Side-chain replacements in a minibinder against a PIG-L family deacetylase

This site on a PIG-L family deacetylase posed a problem of mixed chemistry. It consisted mostly of loops, where charged side chains and exposed backbone lay beside proline, aromatic and aliphatic groups, so a binder had to cover greasy patches without stranding polar ones.

Target sequence: MDSYKKIAIIVAHPDDEILWAGGTILNHPEWRCFIVSLCRKSDPDRAPKFSRVLKDLNAEGIMGDLNDGPEQFPLNGNDVEDTIMSLLPAMNYDLIISHHPKGEYTSHLRHTEVSRAVINLWNAGQIKAHELWLFAYEDGKRQYFPIPIKRADLYFPLAVDIWQHKYDIMTKIYGYGKDTWESQSTPKDEAFWQFTDSGKALNWLKSQENNESISVI

Starting 92-residue minibinder: SLEGLTDDERLRVIAVEAAAELLRDYPNGSTDEDVYWAAQTFFDYFEERGRRFSSVAEFEAAAQALVETRDPDFLAYARARLRRAGLRPREQ

Computed backbone of the complex, before any changes:
Amino acid sequence: MDSYKKIAIIVAHPDDEILWAGGTILNHPEWRCFIVSLCRKSDPDRAPKFSRVLKDLNAEGIMGDLNDGPEQFPLNGNDVEDTIMSLLPAMNYDLIISHHPKGEYTSHLRHTEVSRAVINLWNAGQIKAHELWLFAYEDGKRQYFPIPIKRADLYFPLAVDIWQHKYDIMTKIYGYGKDTWESQSTPKDEAFWQFTDSGKALNWLKSQENNESISVI
Amino acid sequence: SLEGLTDDERLRVIAVEAAAELLRDYPNGSTDEDVYWAAQTFFDYFEERGRRFSSVAEFEAAAQALVETRDPDFLAYARARLRRAGLRPREQ
């Protein structure tokens, strides 16, 4: 019998589940994964591909349709939380996996908003889980590809065949050409920050937000 | 119309509009992600040069001027950054 059985994976975009955790999912075929992608349900290219990825992973999942236009208008945190709660099955999870509050590359606003919402919902007891893992990658600011953080709480080198399967999902199912940023960035190792206490996760989130600044005015 | 948007949202719309003009130089740059990255190039360019703006209108004038005048320093900066996203400029 498996030690982890019920896993929720909550990401902003279809492909984030593979880029940041695809090898980990593939290394645990005994996991019962439910994958939520909060954006792009109405995208006629991405939504069918997400469904094919779920089938390839033998996972269940659902998509939301949070605004994801190129303007990246900030979302209301309550709307993000409500969307997660409407999509995620109500049950006790062994593990939740989601975004880092600073994102994995170029401070992507949707990643930050999803991460904040997940941590808040977990601390409020609205999502019930034993553990939370957050993606642990160094942002290269498009100057170099994201690097899994060796000093993270969890660091998983991927076997060549597991990485190749992950890469095939990115290139053959999601359709990223070999010269795209997504295909070239596909990490060969995966890393996570681990929390077993939601209060500690919330306090940690607040410490991360004190260093964020964006201003042109 | 930009009515009802915050100043931050107005800056983002302006940057996206300027990015669409910039991407006329990049025939393979058509996705929302391409436009997002091109829009971020304007914010990064001004930030690296320490430029601050007193209003949304001042930012709009500056961003539009970079594209409309085809500012050679900006175009070279943008080319270097967009190439890493796989975008290829026209006539290269």
């Amino acid at each position: 019998m498996d030690s982890y059985k019920k896993i929720a994976i909550i990401v902003a975009h279809p492909d984030d589940e593979i880029l940041w955790a695809g090898g980990t999912i593939l290394n645990h075929p005994e996991w019962r994964c439910f994958i939520v992608s909060l954006c792009r349900k109405s995208d006629p290219d991405r939504a069918p591909k997400f469904s094919r990825v779920l089938k390839d992973l033998n996972a269940e999942g659902i998509m939301g349709d949070l605004n994801d236009g190129p303007e990246q208008f900030p979302l209301n945190g309550n709307d993000v939380e409500d969307t997660i709660m409407s999509l995620l099955p109500a049950m006790n999870y062994d593990l939740i996996i989601s975004h880092h509050p600073k994102g994995e590359y170029t401070s992507h606003l949707r990643h930050t908003e999803v991460s904040r919402a997940v941590i808040n919902l977990w601390n409020a007891g609205q999502i019930k889980a034993h553990e939370l893992w957050l993606f642990a990658y160094e942002d290269g600011k498009r100057q170099y590809f994201p690097i899994p953080i060796k000093r993270a709480d969890l660091y998983f080198p991927l076997a060549v065949d597991i990485w190749q399967h992950k890469y095939d999902i990115m290139t053959k199912i999601y359709g990223y050409g070999k010269d795209t940023w997504e295909s070239q960035s596909t990490p060969k190792d995966e890393a996570f920050w681990q929390f077993t206490d939601s209060g500690k996760a919330l306090n940690w989130l607040k410490s991360q937000e004190n260093n964020e600044s964006i201003s042109v005015i | 119309s930009l009515e009802g948007l915050t100043d931050d949202e107005r800056l983002r719309v302006i940057a996206v509009e300027a990015a669409a003009e910039l991407l006329r130089d990049y025939p393979n740059g058509s996705t929302d992600e391409d436009v997002y990255w091109a829009a971020q190039t304007f914010f990064d360019y001004f930030e690296e040069r320490g430029r601050r703006f007193s209003s949304v209108a001042e930012f709009e004038a500056a961003a539009q001027a970079l594209v409309e005048t085809r500012d050679p320093d900006f175009l070279a900066y943008a080319r270097a950054r967009l190439r890493r996203a796989g975008l290829r400029p026209r006539e290269q």

Nothing here was measured; both the structures and the outcomes were computed. Each variant was made from the best design so far, called the template, and compared with it. All replacements were in the binder.

1. Val16→Ala in helix 1 and Trp37→Leu in helix 2 were together predicted to destabilize the complex severely. Val16 had rested against target Pro70 and Glu71, and Trp37 against target Arg142. Both replacements removed nonpolar bulk, but the variant could not be placed reliably, and their effects could not be separated.

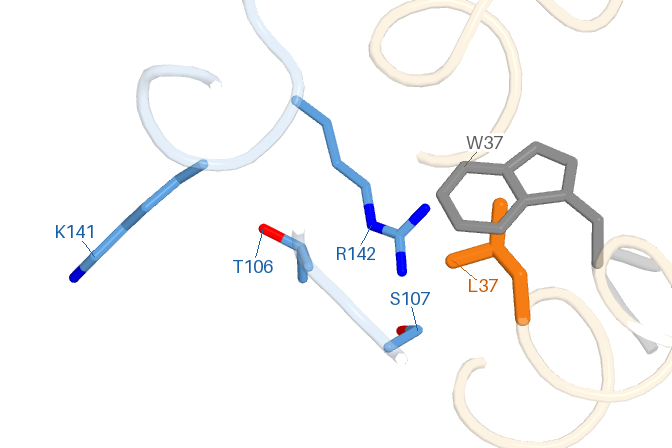
Trp37→Leu, with the old side chain gray, the new one orange, and target Thr106, Ser107, Lys141 and Arg142 blue. The close-ups each come from a single predicted structure, whose polar contacts are dashed; some don't hold up in repeat predictions, and the text doesn't count them.

2. With Phe43→Lys in helix 2, computed binding went down sharply. The ring had lain against target Val216, and no dependable binding arrangement emerged without it. A charged amine was probably a poor partner for that aliphatic surface.

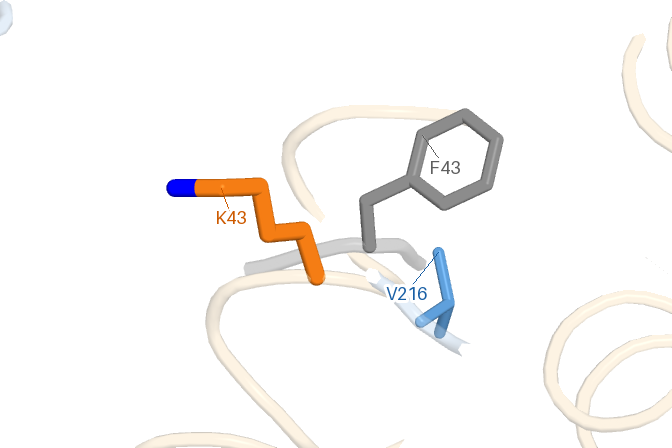
Phe43→Lys near target Val216, with the variant laid onto the template's pose.

3. Arg84→Leu in helix 4 improved the modelled interface greatly. Arginine had touched target Gln143, whereas leucine met target Phe145, plausibly a better match for a hydrocarbon side chain. Binder Asp8 and Leu11 also gained contact with target Ile214, Asp8 hydrogen bonding to its backbone. This became the template.

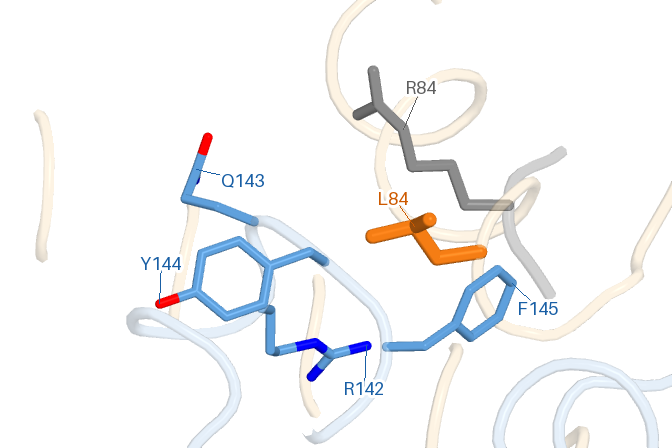
Arg84→Leu beside target Arg142, Gln143, Tyr144 and Phe145.

4. The variant with Asp44→Glu in helix 2 and Leu84→Lys in helix 4 was predicted to bind more weakly. Glu44 kept the salt bridge to target Arg142, while Lys84 left target Phe145 and hydrogen bonded to the Gln143 backbone. Losing the nonpolar contact may have outweighed the new polar ones, although neither replacement was tested alone.

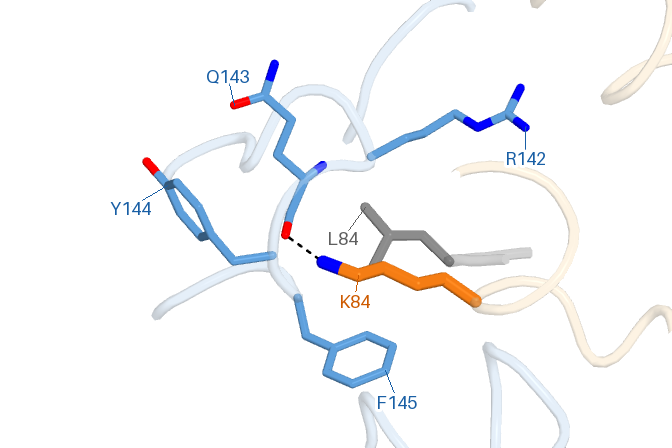
Leu84→Lys beside target Arg142, Gln143, Tyr144 and Phe145.

5. Tyr36→Ser in helix 2 left computed binding about level. Serine retained target Pro70 but lost Gln72 and Ser107, including a hydrogen bond to the latter's backbone. Gains elsewhere, such as a salt bridge from binder Glu33 to target Arg40, may have compensated. The template kept tyrosine.

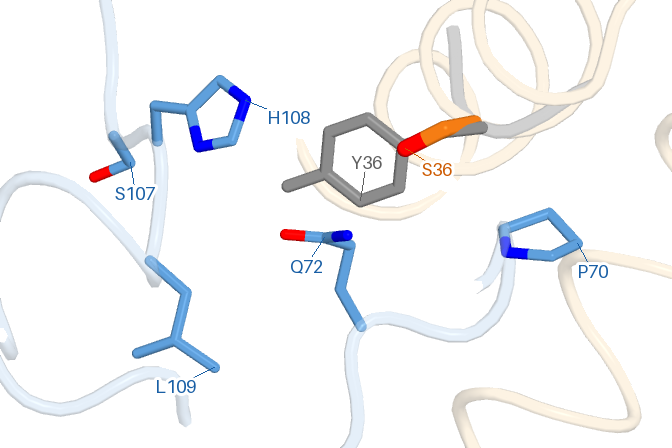
Tyr36→Ser with target Pro70, Gln72, Ser107, His108 and Leu109.

6. Tyr36→Trp was predicted to stabilize the complex. The indole kept target Pro70 and Gln72 and exchanged Ser107 for Thr106 and His108, suggesting that a broader ring spanned the two loops better. Binder Arg12 also gained a hydrogen bond to the backbone of target Glu71. Trp36 was carried forward.

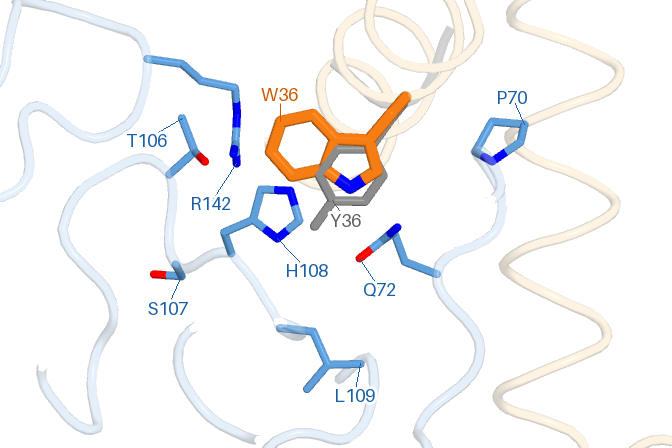
Tyr36→Trp among target residues including Pro70, Gln72, Thr106 and His108.

7. With Trp37→Leu alone, the modelled interface deteriorated badly. Tryptophan had reached from helix 2 to target Thr106, Arg142 and Trp181, while leucine only grazed Arg142. Leucine apparently lacked the reach and the flat aromatic face that suit arginine and tryptophan neighbours. This replacement could therefore have accounted for much of the loss in variant 1.

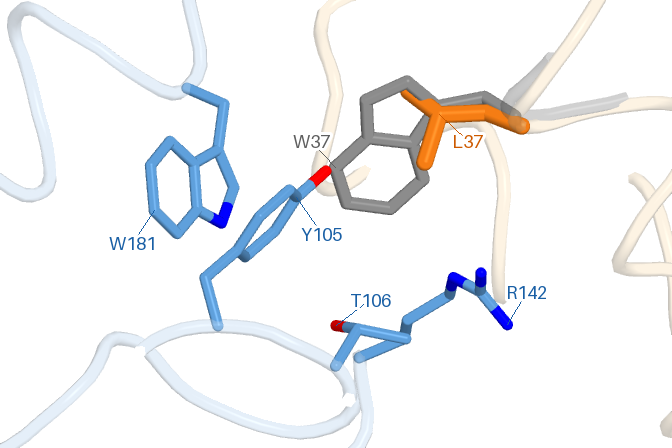
Trp37→Leu with target Tyr105, Thr106, Arg142 and Trp181.

8. Leu11→Val in helix 1 made little difference to predicted binding and was not kept. Leucine had packed against target Ile214 and Ile217, while the shorter valine merely brushed Ile214 and Val216. Binder Trp36 also lost target Thr106, so these contacts seemed dispensable.

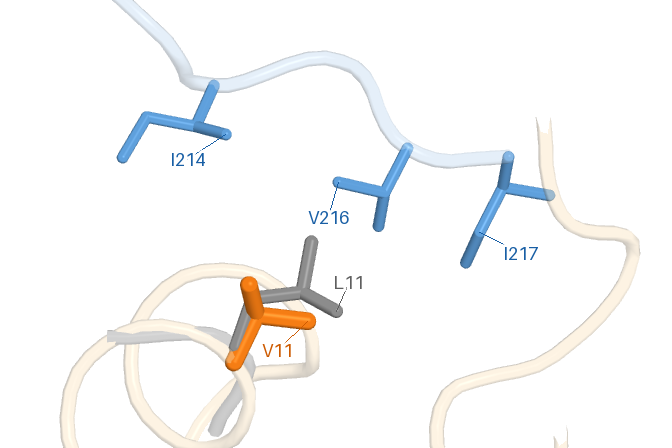
Leu11→Val near target Ile214, Val216 and Ile217.

9. Computed binding went up with Ala20→Arg in helix 1 and Gln40→Met in helix 2. Arg20 made marginal contact with target Pro70, where alanine had had no steady partner. Met40, like glutamine, lay against target Arg142, perhaps suiting its aliphatic stem better, but the contacts did not reveal which replacement helped. Both entered the template.

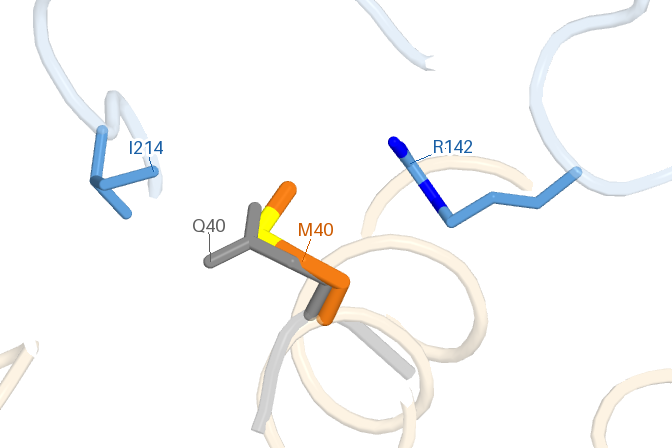
Gln40→Met with target Arg142 and Ile214.

10. Arg12→Leu in helix 1, with Ser55→Asn in a loop, was predicted to destabilize the complex greatly. Arg12 had hydrogen bonded to the backbones of target Glu71, Gln72 and Glu212 and lain against Phe73, Pro74 and Ile214. Ser55 had hardly reached target Ile217. The variant had no reliable placement, and arginine was the likelier loss, since a leucine side chain cannot donate hydrogen bonds.

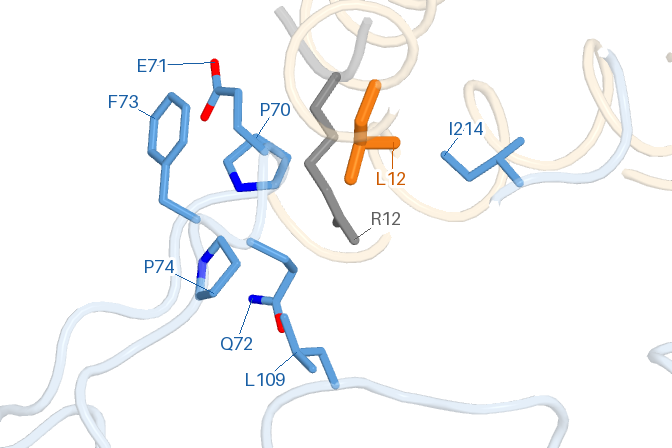
Arg12→Leu with target Pro70 through Pro74, Leu109 and Ile214.

11. Leu11→Val, repeated on the newer template, left the modelled interface about as good as before. Valine held target Val216 but gave up Ile217, again suggesting tolerance of a smaller hydrophobic residue. Leucine stayed.

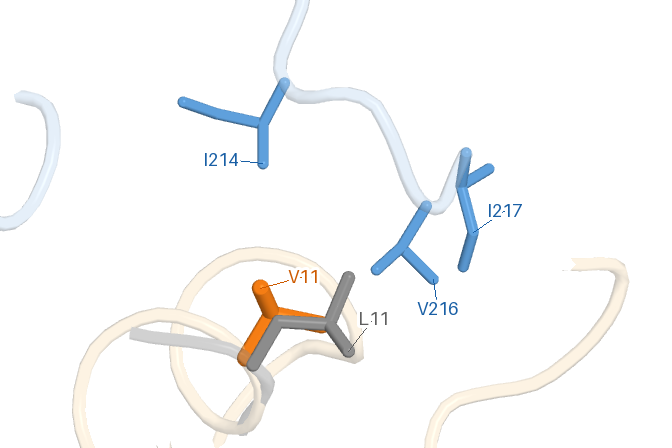
Leu11→Val beside target Ile214, Val216 and Ile217.

12. Combining Arg12→Leu and Val13→Phe in helix 1 with Gly86→His in a loop sent computed binding steeply down. Leu12 lost the backbone hydrogen bonds and only skimmed target Glu71 and Gln72. Phe13 kept target Phe73 and added Glu71, while His86 lost glycine's faint contact with target Asp179. Binder Leu84 also parted from target Gln143 and Phe145. The replacement shared with variant 10 implicated Arg12 without isolating it.

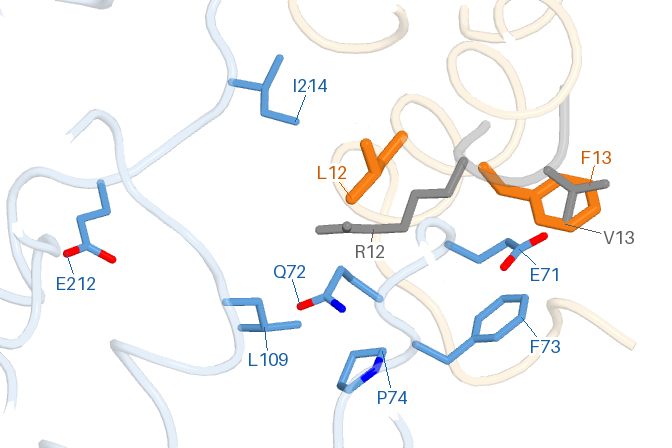
Arg12→Leu and Val13→Phe with target residues including Glu71 through Pro74, Glu212 and Ile214.

13. The Val16→Met variant, altered in helix 1, was predicted to bind far more weakly. Both side chains touched target Pro70 and Glu71, but binder Arg12 lost its hydrogen bond to target Glu71, and binder Trp36 lost target Thr106. The longer methionine may have disturbed a close fit, though these changes hardly explained so large a drop.

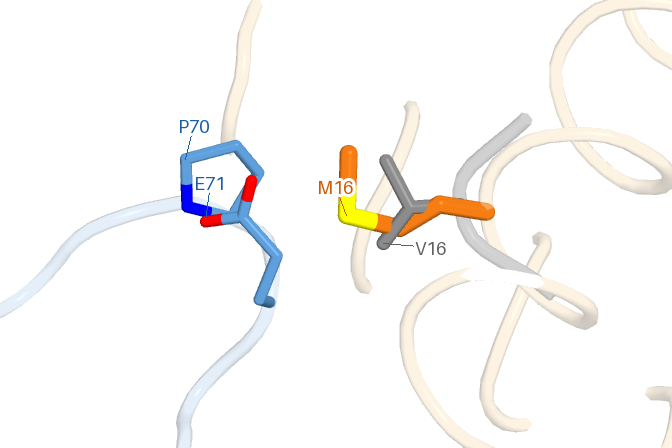
Val16→Met against target Pro70 and Glu71.

14. The modelled interface improved with Leu11→Phe in helix 1 plus Tyr77→Phe and Ala80→Pro in helix 4. Phe11 kept target Ile217 but not Val216, and positions 77 and 80 had no consistent target contact before or after. Binder Asp8 gained target Ile217, and binder Arg81 hydrogen bonded to target Gln143. The benefit may have been indirect and could not be assigned to one replacement. All three joined the template.

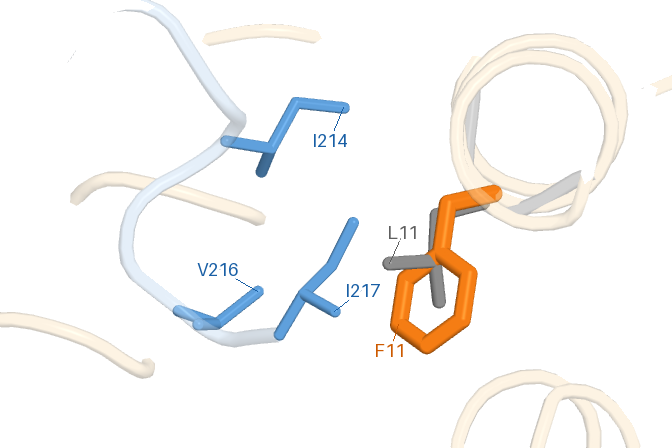
Leu11→Phe with target Ile214, Val216 and Ile217.

15. Predicted binding was essentially unchanged by Val13→Tyr in helix 1. Valine had sat against target Phe73, whereas tyrosine made only glancing contact with it and Glu71, so the extra bulk seemed to buy nothing. Binder Arg12 lost its hydrogen bond to target Glu71 without evident cost. Valine was retained.

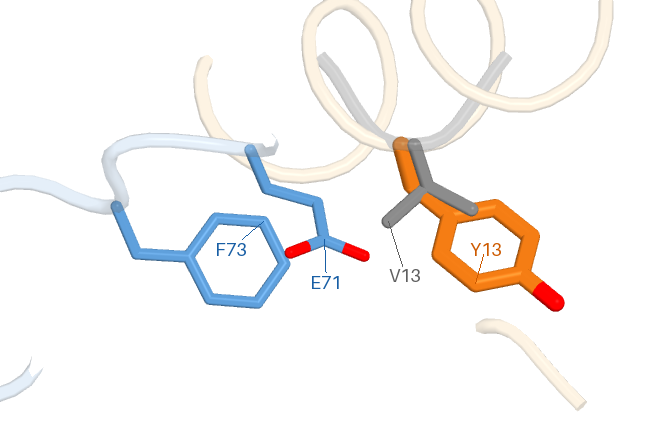
Val13→Tyr near target Glu71 and Phe73.

16. Glu9→Trp in helix 1 made the modelled interface deteriorate. Tryptophan added target Pro74 to the existing Phe73 contact, but the binder shifted. Its Asp8 and Phe11 lost target Ile217, and its Arg12 lost target Phe73. Accommodating the ring probably cost more than it gained, and the template stood.

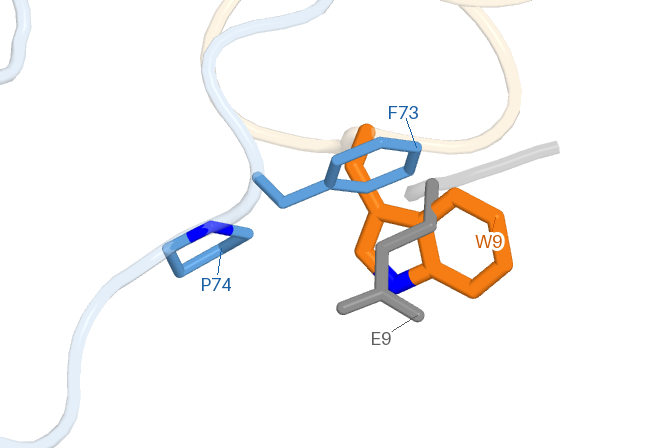
Glu9→Trp beside target Phe73 and Pro74.

The best design overall was variant 14, predicted to bind far more tightly than the start, with a confidently modelled interface. It carried Leu11→Phe, Ala20→Arg, Tyr36→Trp, Gln40→Met, Tyr77→Phe, Ala80→Pro and Arg84→Leu.

Final sequence: SLEGLTDDERFRVIAVEAARELLRDYPNGSTDEDVWWAAMTFFDYFEERGRRFSSVAEFEAAAQALVETRDPDFLAFARPRLRLAGLRPREQ

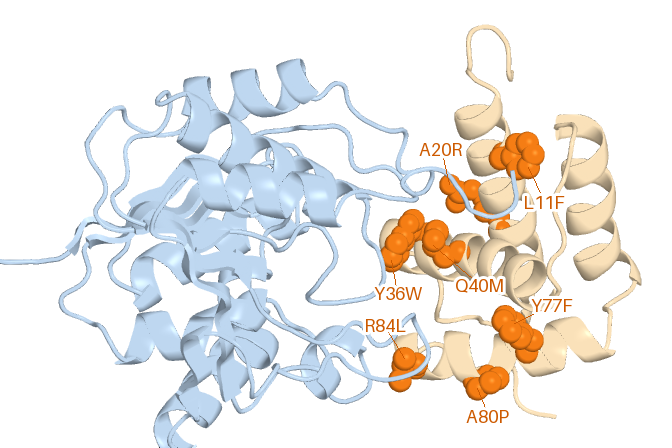
The final complex, with the target pale blue, the binder pale orange, and side chains differing from the start as orange spheres.

The predictions favored a binder with nonpolar side chains fitted to the target's loops: Trp37 against target Thr106, Arg142 and Trp181, Phe43 against target Val216, and Leu84 against target Phe145. Along the target's Pro70 to Pro74 loop, they favored a compact Val16, a broad Trp36 and, on less direct evidence, Arg12 to hydrogen bond with the backbone. Salt bridges from binder Glu33, Asp44 and Arg88 to target Arg40, Arg142 and Asp179, respectively, completed the modelled interface, though their worth was not isolated. Binder positions 11 and 13 tolerated changes in size. The predictions argued against positive charge at binder positions 43 and 84, leucine at 37 and probably 12, and added bulk such as methionine at 16 or tryptophan at 9.